Nanobody variants against a Eubacteriales helix-turn-helix protein

The target was a helix-turn-helix protein from Eubacteriales, possibly one domain of a longer chain. Its site combined a helical face, where hydrophobic side chains lay among charged ones, with the neighbouring strands and loop.

Target sequence: MPVFRVPKRNNYTVMSNVHLRDPNLSLKAKGLLSYMLSNPDDWDYSIRGLASQNRDGLDSVRTGLKELEAHHYLKREKVRDAQGHIIDYDYQIFEQPFS

Starting nanobody: EVQLVESGGGVVQPGRSLRLSCAASGFELEYYMMHWVRQAPGKGLEWIGNIDFLDETNYNPSLKSLVTISRDDSTNTLYLQMNSLRAEDTAIYYCAKNRGSRPPPGDPDYFGYWGKGTLVTVSS

The predicted pose of the binder on its target:
Amino acid sequence: MPVFRVPKRNNYTVMSNVHLRDPNLSLKAKGLLSYMLSNPDDWDYSIRGLASQNRDGLDSVRTGLKELEAHHYLKREKVRDAQGHIIDYDYQIFEQPFS
Amino acid sequence: EVQLVESGGGVVQPGRSLRLSCAASGFELEYYMMHWVRQAPGKGLEWIGNIDFLDETNYNPSLKSLVTISRDDSTNTLYLQMNSLRAEDTAIYYCAKNRGSRPPPGDPDYFGYWGKGTLVTVSS
Repeated sequence: MPVFRVPKRNNYTVMSNVHLRDPNLSLKAKGLLSYMLSNPDDWDYSIRGLASQNRDGLDSVRTGLKELEAHHYLKREKVRDAQGHIIDYDYQIFEQPFS
Repeated sequence: EVQLVESGGGVVQPGRSLRLSCAASGFELEYYMMHWVRQAPGKGLEWIGNIDFLDETNYNPSLKSLVTISRDDSTNTLYLQMNSLRAEDTAIYYCAKNRGSRPPPGDPDYFGYWGKGTLVTVSS
């Protein structure tokens, strides 16, 4: 039986196992969230990077993000102008489902 | 170079419908929050609504029943559908793209890129 070893090196991420062990998430959603948690960039600036720096197309990334939102790993916080109009969202990712 | 070109304006009778287009070049509009705004003669800018990269739309409550924003990613084009047009809807209509970094809401630099506008005149 083969043994797979991953030596510890620089350029690694320590992350929660909650999403990795969530039976309700697809492997796409687990991979997408793990990638996002490993990236120090702002969500707004990295959406193009998610599609362009991975083999997934933009539609695949959108599907994964919608799955994460549906399972409460992604939240769209409303940003309002002085008149109360929703003019933007702040996108927040979570290591575990929020309530 | 980022460019936004609005079209589809003109003179229309009250009660009619009109669809405006915004052709984008120099970027893929599907990655960004895109907005429609208008300016009636002698008035300030009025925000109409937006669409985000996940296809969620938000509208000015005073216009919500009259407008629909959509996009066609294959043609890199944003649309504004307007129904039941009234004389008070006479304005220059602009599409706008947020800046990469987000200034506070209400900041005049909030929308980083604008089109030249298309004039809609609603008159009998």

At the start, the binder's F53 and L54 in CDR2 lay against target L65, its D52 and E56 paired with target R76, and CDR3 reached toward target I87 and D88. Each variant was built on the best design so far, called the parent. All structures and binding changes were computed, and none was confirmed by measurement.

1. With H35→T and Y110→S swapped in, the nanobody ended up a weaker predicted binder. H35 in CDR1 and Y110 in CDR3 had both rested on target I87, with Y110 also hydrogen-bonding to that residue's backbone and to target D88. The variant could not be placed reliably, but the shorter side chains plausibly left this patch uncovered.

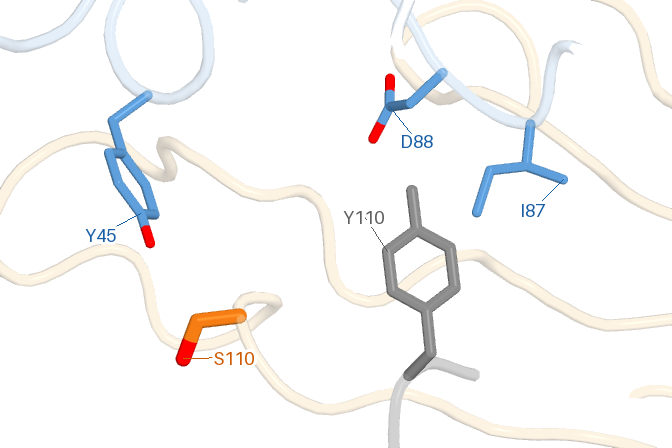
Y110→S near target Y45, I87 and D88, with the variant laid onto the parent's pose, the old side chain gray, the new one orange and target residues blue. The close-ups each come from a single predicted structure, whose polar contacts are dashed; some don't hold up in repeat predictions, and the text doesn't count them.

2. Per the model, N50→F with S101→M probably lowered affinity. N50 in CDR2 had hydrogen-bonded to the backbone of target I86, while S101 in CDR3 had no regular partner. No trustworthy pose emerged, though phenylalanine's bulk and inability to make that bond made it the likelier culprit.

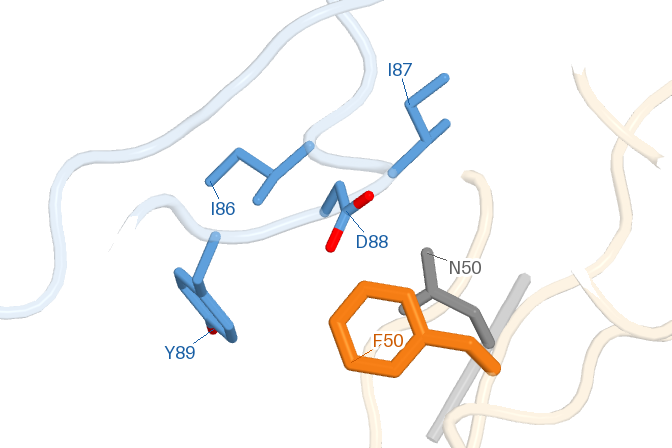
N50→F beside target I86, I87, D88 and Y89.

3. The variant carrying F53→Y and Y110→H was predicted to bind more weakly than the parent. F53 had nestled against target I47, L65 and Y91, where an added hydroxyl might be costly to bury. Histidine might also have fallen short of Y110's partners, but the binding geometry was too uncertain to tell.

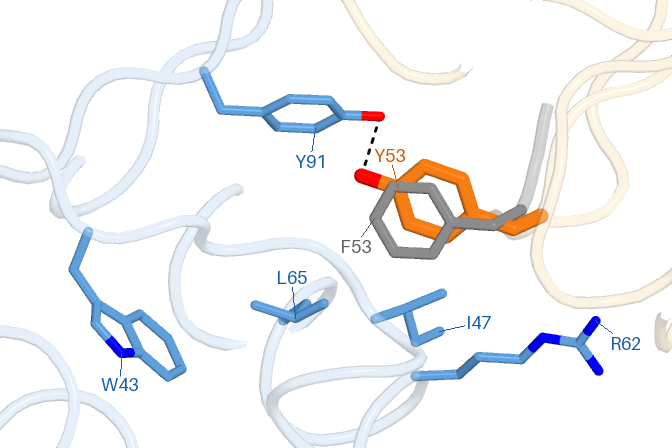
F53→Y among target W43, I47, R62, L65 and Y91.

4. Swapping N98→F and R102→N into CDR3 left predicted binding much like the parent's. N98 gave up a hydrogen bond to target D88, and R102 its salt bridges to target D88 and D90. Neither replacement found a lasting partner, suggesting that those polar links had added little net benefit.

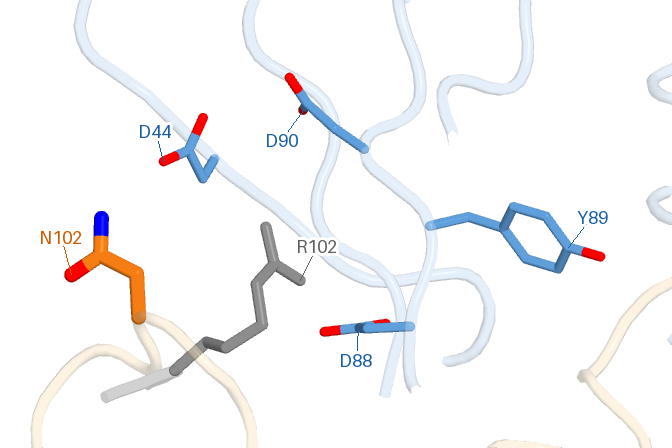
R102→N near target D44, D88, Y89 and D90.

5. According to the model, L54→M with P103→L probably boosted affinity, and this variant became the parent. M54 kept target L65 and R76 and traded R62 for K66, perhaps because flexible methionine fitted well between the long basic side chains. Position 103 in CDR3 had no steady contact before or after, but binder F111 newly met target I87, so an indirect contribution remained possible.

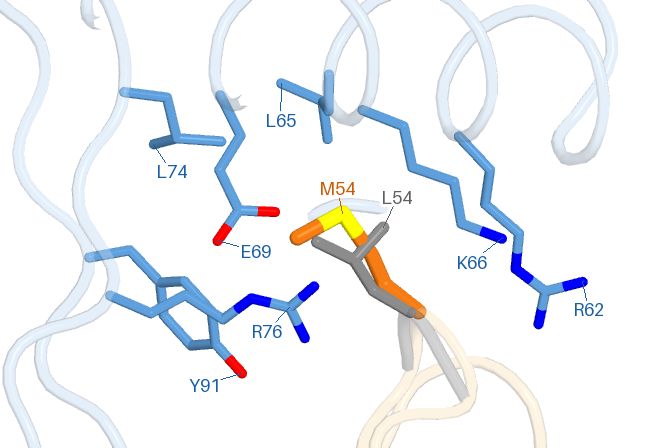
L54→M amid target R62, L65, K66 and R76.

6. As a variant of this parent, F53→S with Y110→D was a far weaker binder in the calculation. The swaps removed one aromatic ring from target I47, L65 and Y91 and another from target I87 and D88. No dependable pose was found, though repulsion between the new aspartate and target D88 could have compounded the lost packing.

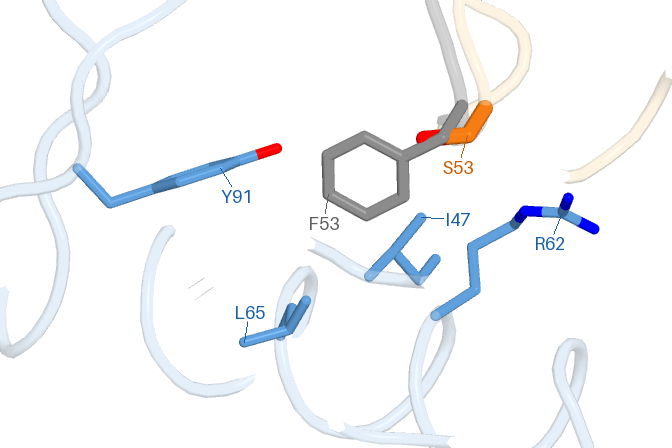
F53→S beside target I47, R62, L65 and Y91.

7. With E56→T and P105→G, the nanobody ended up binding about like the parent in the model, and neither swap was retained. T56 replaced packing against target R76 and Y89 with a hydrogen bond to R76. In CDR3, glycine lost proline's contact with target V79 and I87, a loss that was apparently cheap or offset.

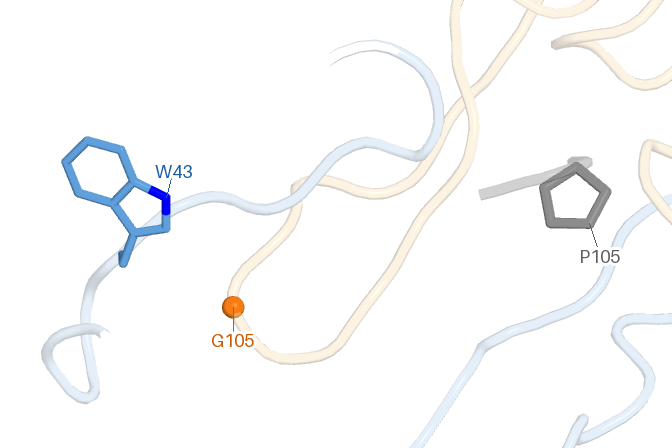
P105→G and target W43, with the old binder laid onto the new pose.

8. Per the model, E30→R with M54→E probably lowered affinity sharply. E30 in CDR1 had touched target L58 and bonded through its backbone to target R62, while M54 had lain against target L65, K66 and R76. The variant had no convincing placement. Arginine near R62 may have been repelled, and glutamate may have suited L65 poorly despite the basic neighbours.

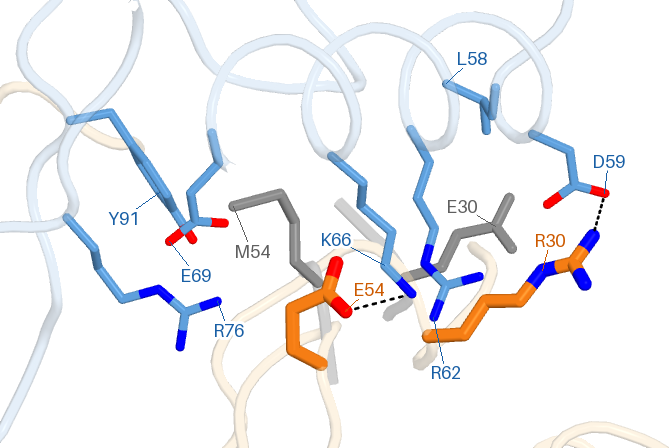
M54→E and E30→R with target L58, D59, R62, K66, E69 and R76.

9. The H35→Y and D52→S variant was a far weaker predicted binder than the parent. D52 had formed a salt bridge with target R76, leaned on Y89 and hydrogen-bonded to Y91. Serine could not supply that charge, and tyrosine might have crowded H35's partner, target I87. Without a reliable pose, both explanations stayed tentative.

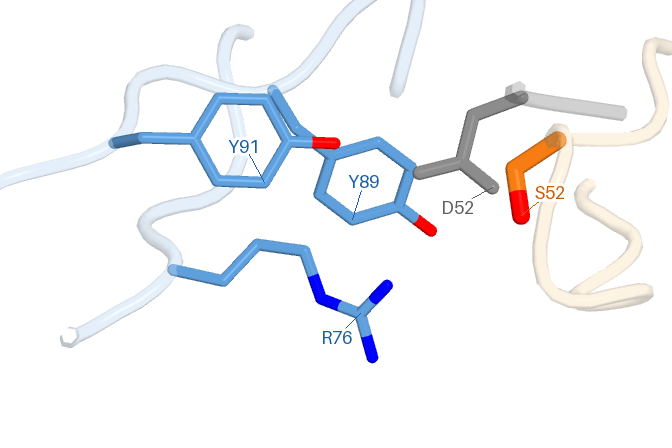
D52→S beside target R76, Y89 and Y91.

10. Swapping in R102→N and P105→V left computed binding about the same, so the parent stood. R102 had only grazed target D44, leaving little for asparagine to lose. Valine preserved proline's nonpolar contact with target I87 and touched D81 instead of V79.

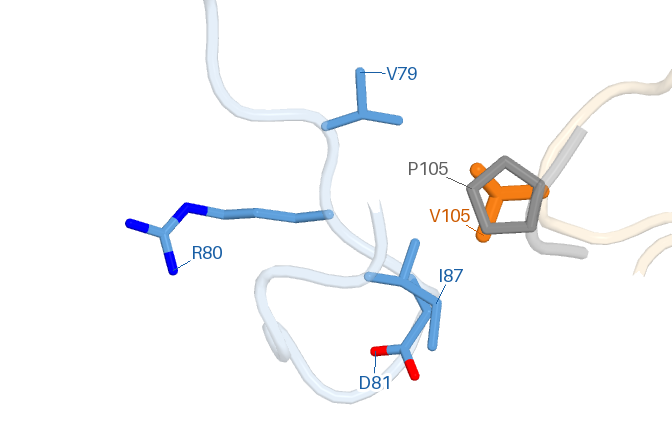
P105→V near target V79, R80, D81 and I87.

11. The model indicated that Y31→V with M54→F probably raised affinity, and both swaps were carried forward. V31 in CDR1 held target I47 and L58 while releasing R48. F54 kept target L65 and K66 and exchanged R76 for R62 and Y91, while binder E30 gained a salt bridge to target R62. A closer fit along the helical face seemed plausible, though neither swap could be credited alone.

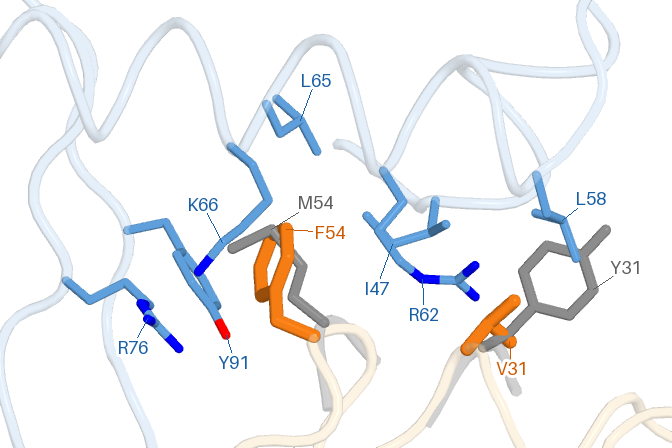
M54→F and Y31→V with target I47, L58, R62, L65, K66 and Y91.

12. On this parent, F53→S with Y110→W made a weaker predicted binder. S53 retained the backbone hydrogen bond to target R62 but lost the ring's packing against I47, L58 and R62. W110 covered target I87 and D88 without tyrosine's hydrogen bonds. Either loss could have mattered.

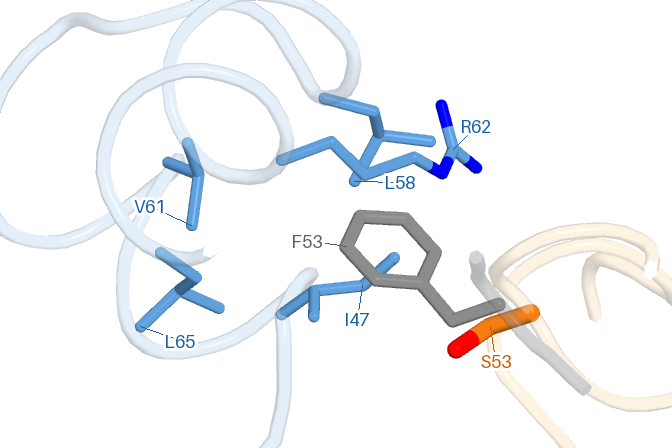
F53→S among target I47, L58, V61, R62 and L65.

13. With R102→K and F111→Y in CDR3, predicted binding ended up level with the parent, which was kept. Lysine maintained the salt bridge to target D90, as its charge would suggest. Y111 lost phenylalanine's contact with target I87 at no evident cost.

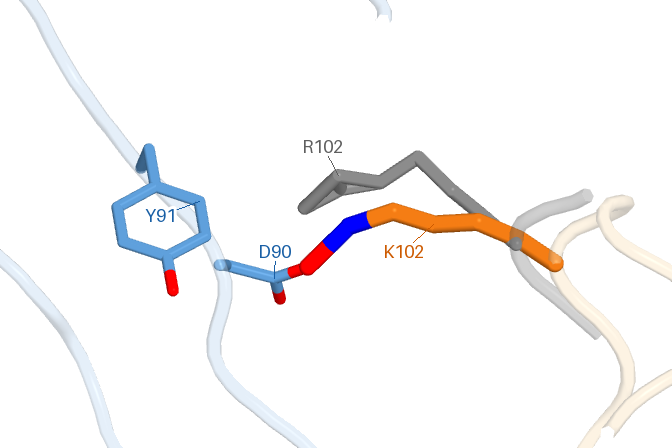
R102→K beside target D90 and Y91.

14. Per the model, M33→H with P105→N probably reduced affinity. H33 in CDR1 stayed against target D88 and Y89 and added a hydrogen bond to D88. However, N105 let go of target V79 and I87, and binder F111 also left I87. The new bond may not have repaid burying a more polar side chain and losing that packing.

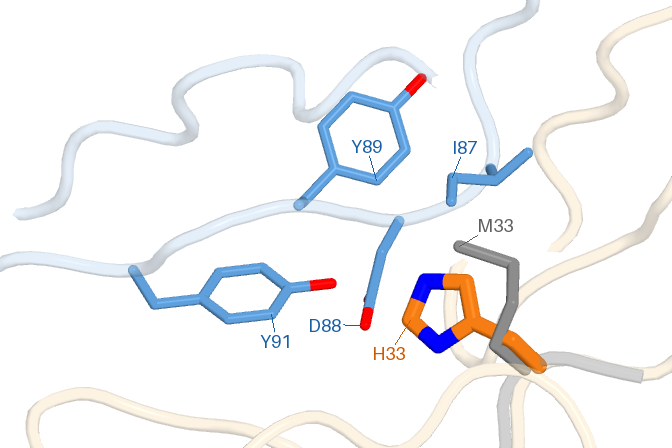
M33→H near target I87, D88, Y89 and Y91.

15. The variant with V31→Y and P105→G was computed to be about as effective a binder as the parent and was not adopted. Tyrosine added target R48 and A51 to valine's contacts, while glycine again lost target V79 and I87. Unless the effects cancelled, both positions were fairly permissive.

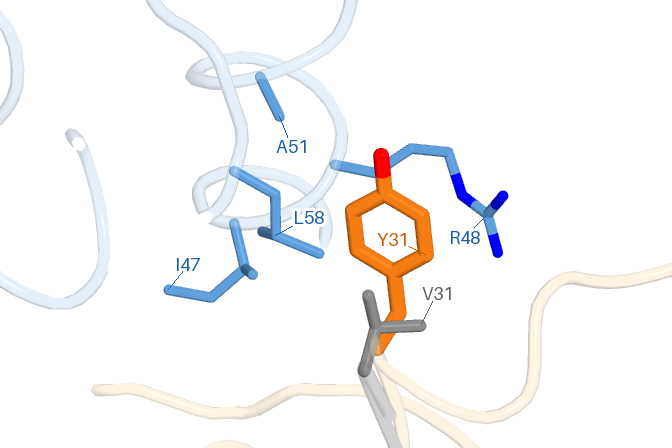
V31→Y beside target I47, R48, A51 and L58.

16. Swapping in F53→Y and Y110→A gave a far weaker predicted binder, with no credible pose. F53 had sat against target I47, L58 and R62, a largely nonpolar contact that might resist a hydroxyl. Alanine could not reproduce Y110's hydrogen bonds to target D88 and the I87 backbone.

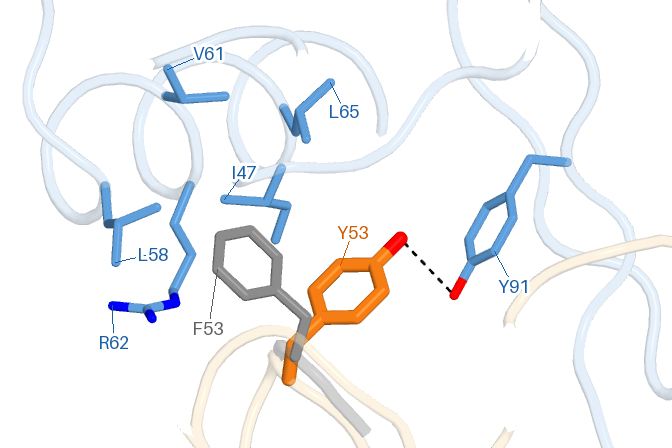
F53→Y among target I47, L58, V61, R62, L65 and Y91.

17. By the model's estimate, H35→M with F54→W probably lowered affinity. Tryptophan traded target R62 for R76 and added a hydrogen bond to E69. Meanwhile, binder position 35, framework W47 and F111 all lost target I87, although binder M33 picked it up. That looser grip offered one explanation, and tryptophan's bulk another.

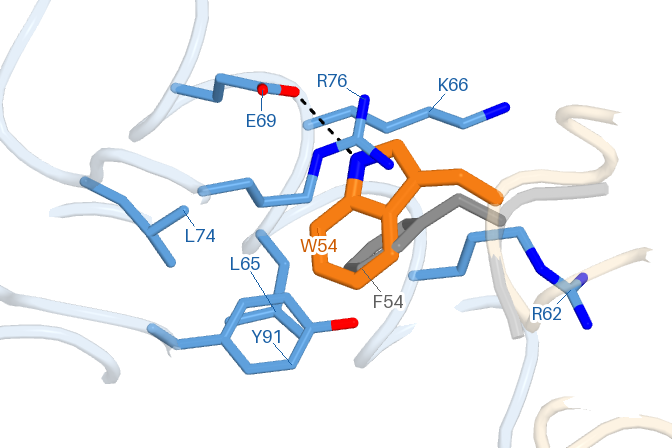
F54→W with target R62, L65, K66, E69, R76 and Y91.

18. As a variant of the parent, F54→S with R102→W was expected to bind more weakly. Serine still touched target K66 and hydrogen-bonded to R76, but relinquished R62, L65 and Y91. W102 lost the salt bridge to target D90. Since asparagine had been tolerated at binder position 102, the missing ring at 54 seemed the likelier cause.

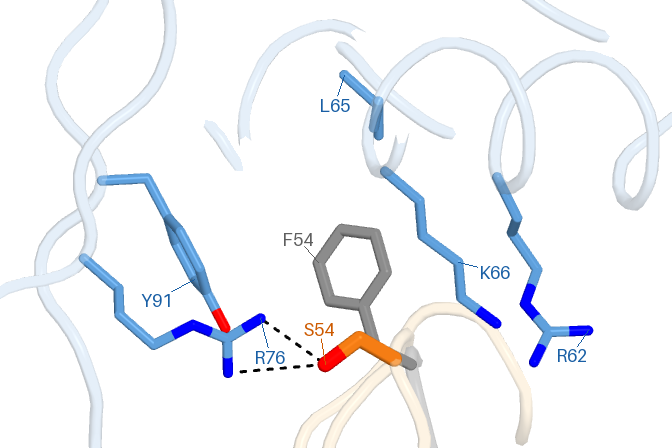
F54→S near target R62, L65, K66, R76 and Y91.

19. Per the model, F54→M with E56→T probably boosted affinity, and both swaps were kept. M54 held target L65 and K66 and exchanged R62 and Y91 for R76, with which T56 made a hydrogen bond in place of a salt bridge. Binder F53 also gained target V61. Because the reverse swap at 54 had been part of an earlier gain, and T56 part of a neutral pair, the benefit probably depended on context.

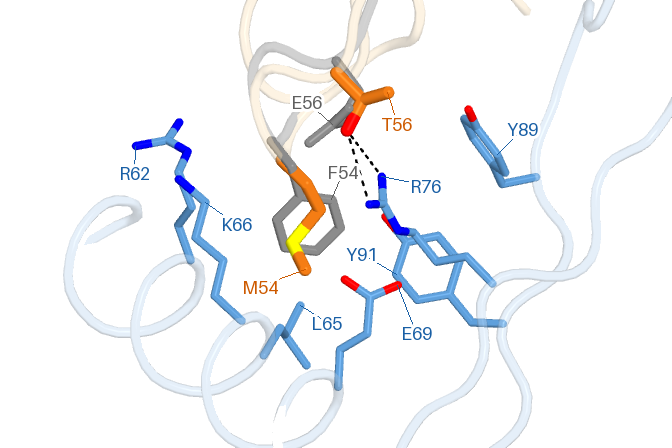
F54→M and E56→T with target R62, L65, K66, R76, Y89 and Y91.

That variant was the best overall, carrying Y31→V, L54→M, E56→T and P103→L. It was predicted to bind far better than the starting nanobody, with moderate confidence in its modelled interface.

Final nanobody: EVQLVESGGGVVQPGRSLRLSCAASGFELEVYMMHWVRQAPGKGLEWIGNIDFMDTTNYNPSLKSLVTISRDDSTNTLYLQMNSLRAEDTAIYYCAKNRGSRLPPGDPDYFGYWGKGTLVTVSS

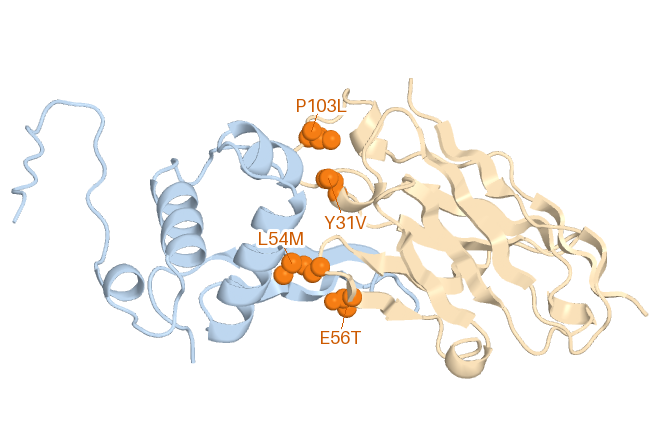
The whole final complex, with the target pale blue, the binder pale orange and side chains that differ from the start as orange spheres.

The predictions favored an interface centred on CDR2, although the paired swaps left each position's role an inference. They favored phenylalanine at binder position 53, against target I47, L58, V61 and L65, and a hydrophobic methionine or phenylalanine at 54, against target L65 and K66. Target R76 was best served by the binder's acidic D52 and small, polar T56. Binder N50 bonded to the backbone of target I86, while binder M33 and H35 covered target I87. Binder positions 31, 102 and 105 allowed more latitude.

Keeping binder Y110 looked prudent, though it was only ever swapped alongside H35 or F53, and CDR3 did not feature among the final contacts. The predictions disfavored variants with serine or tyrosine at binder position 53, serine, glutamate or tryptophan at 54, arginine at 30, or replacements at 33, 35, 50 and 52. Above all, they favored preserving hydrophobic cover on the helical face and around target I87 over trading it for new hydrogen bonds.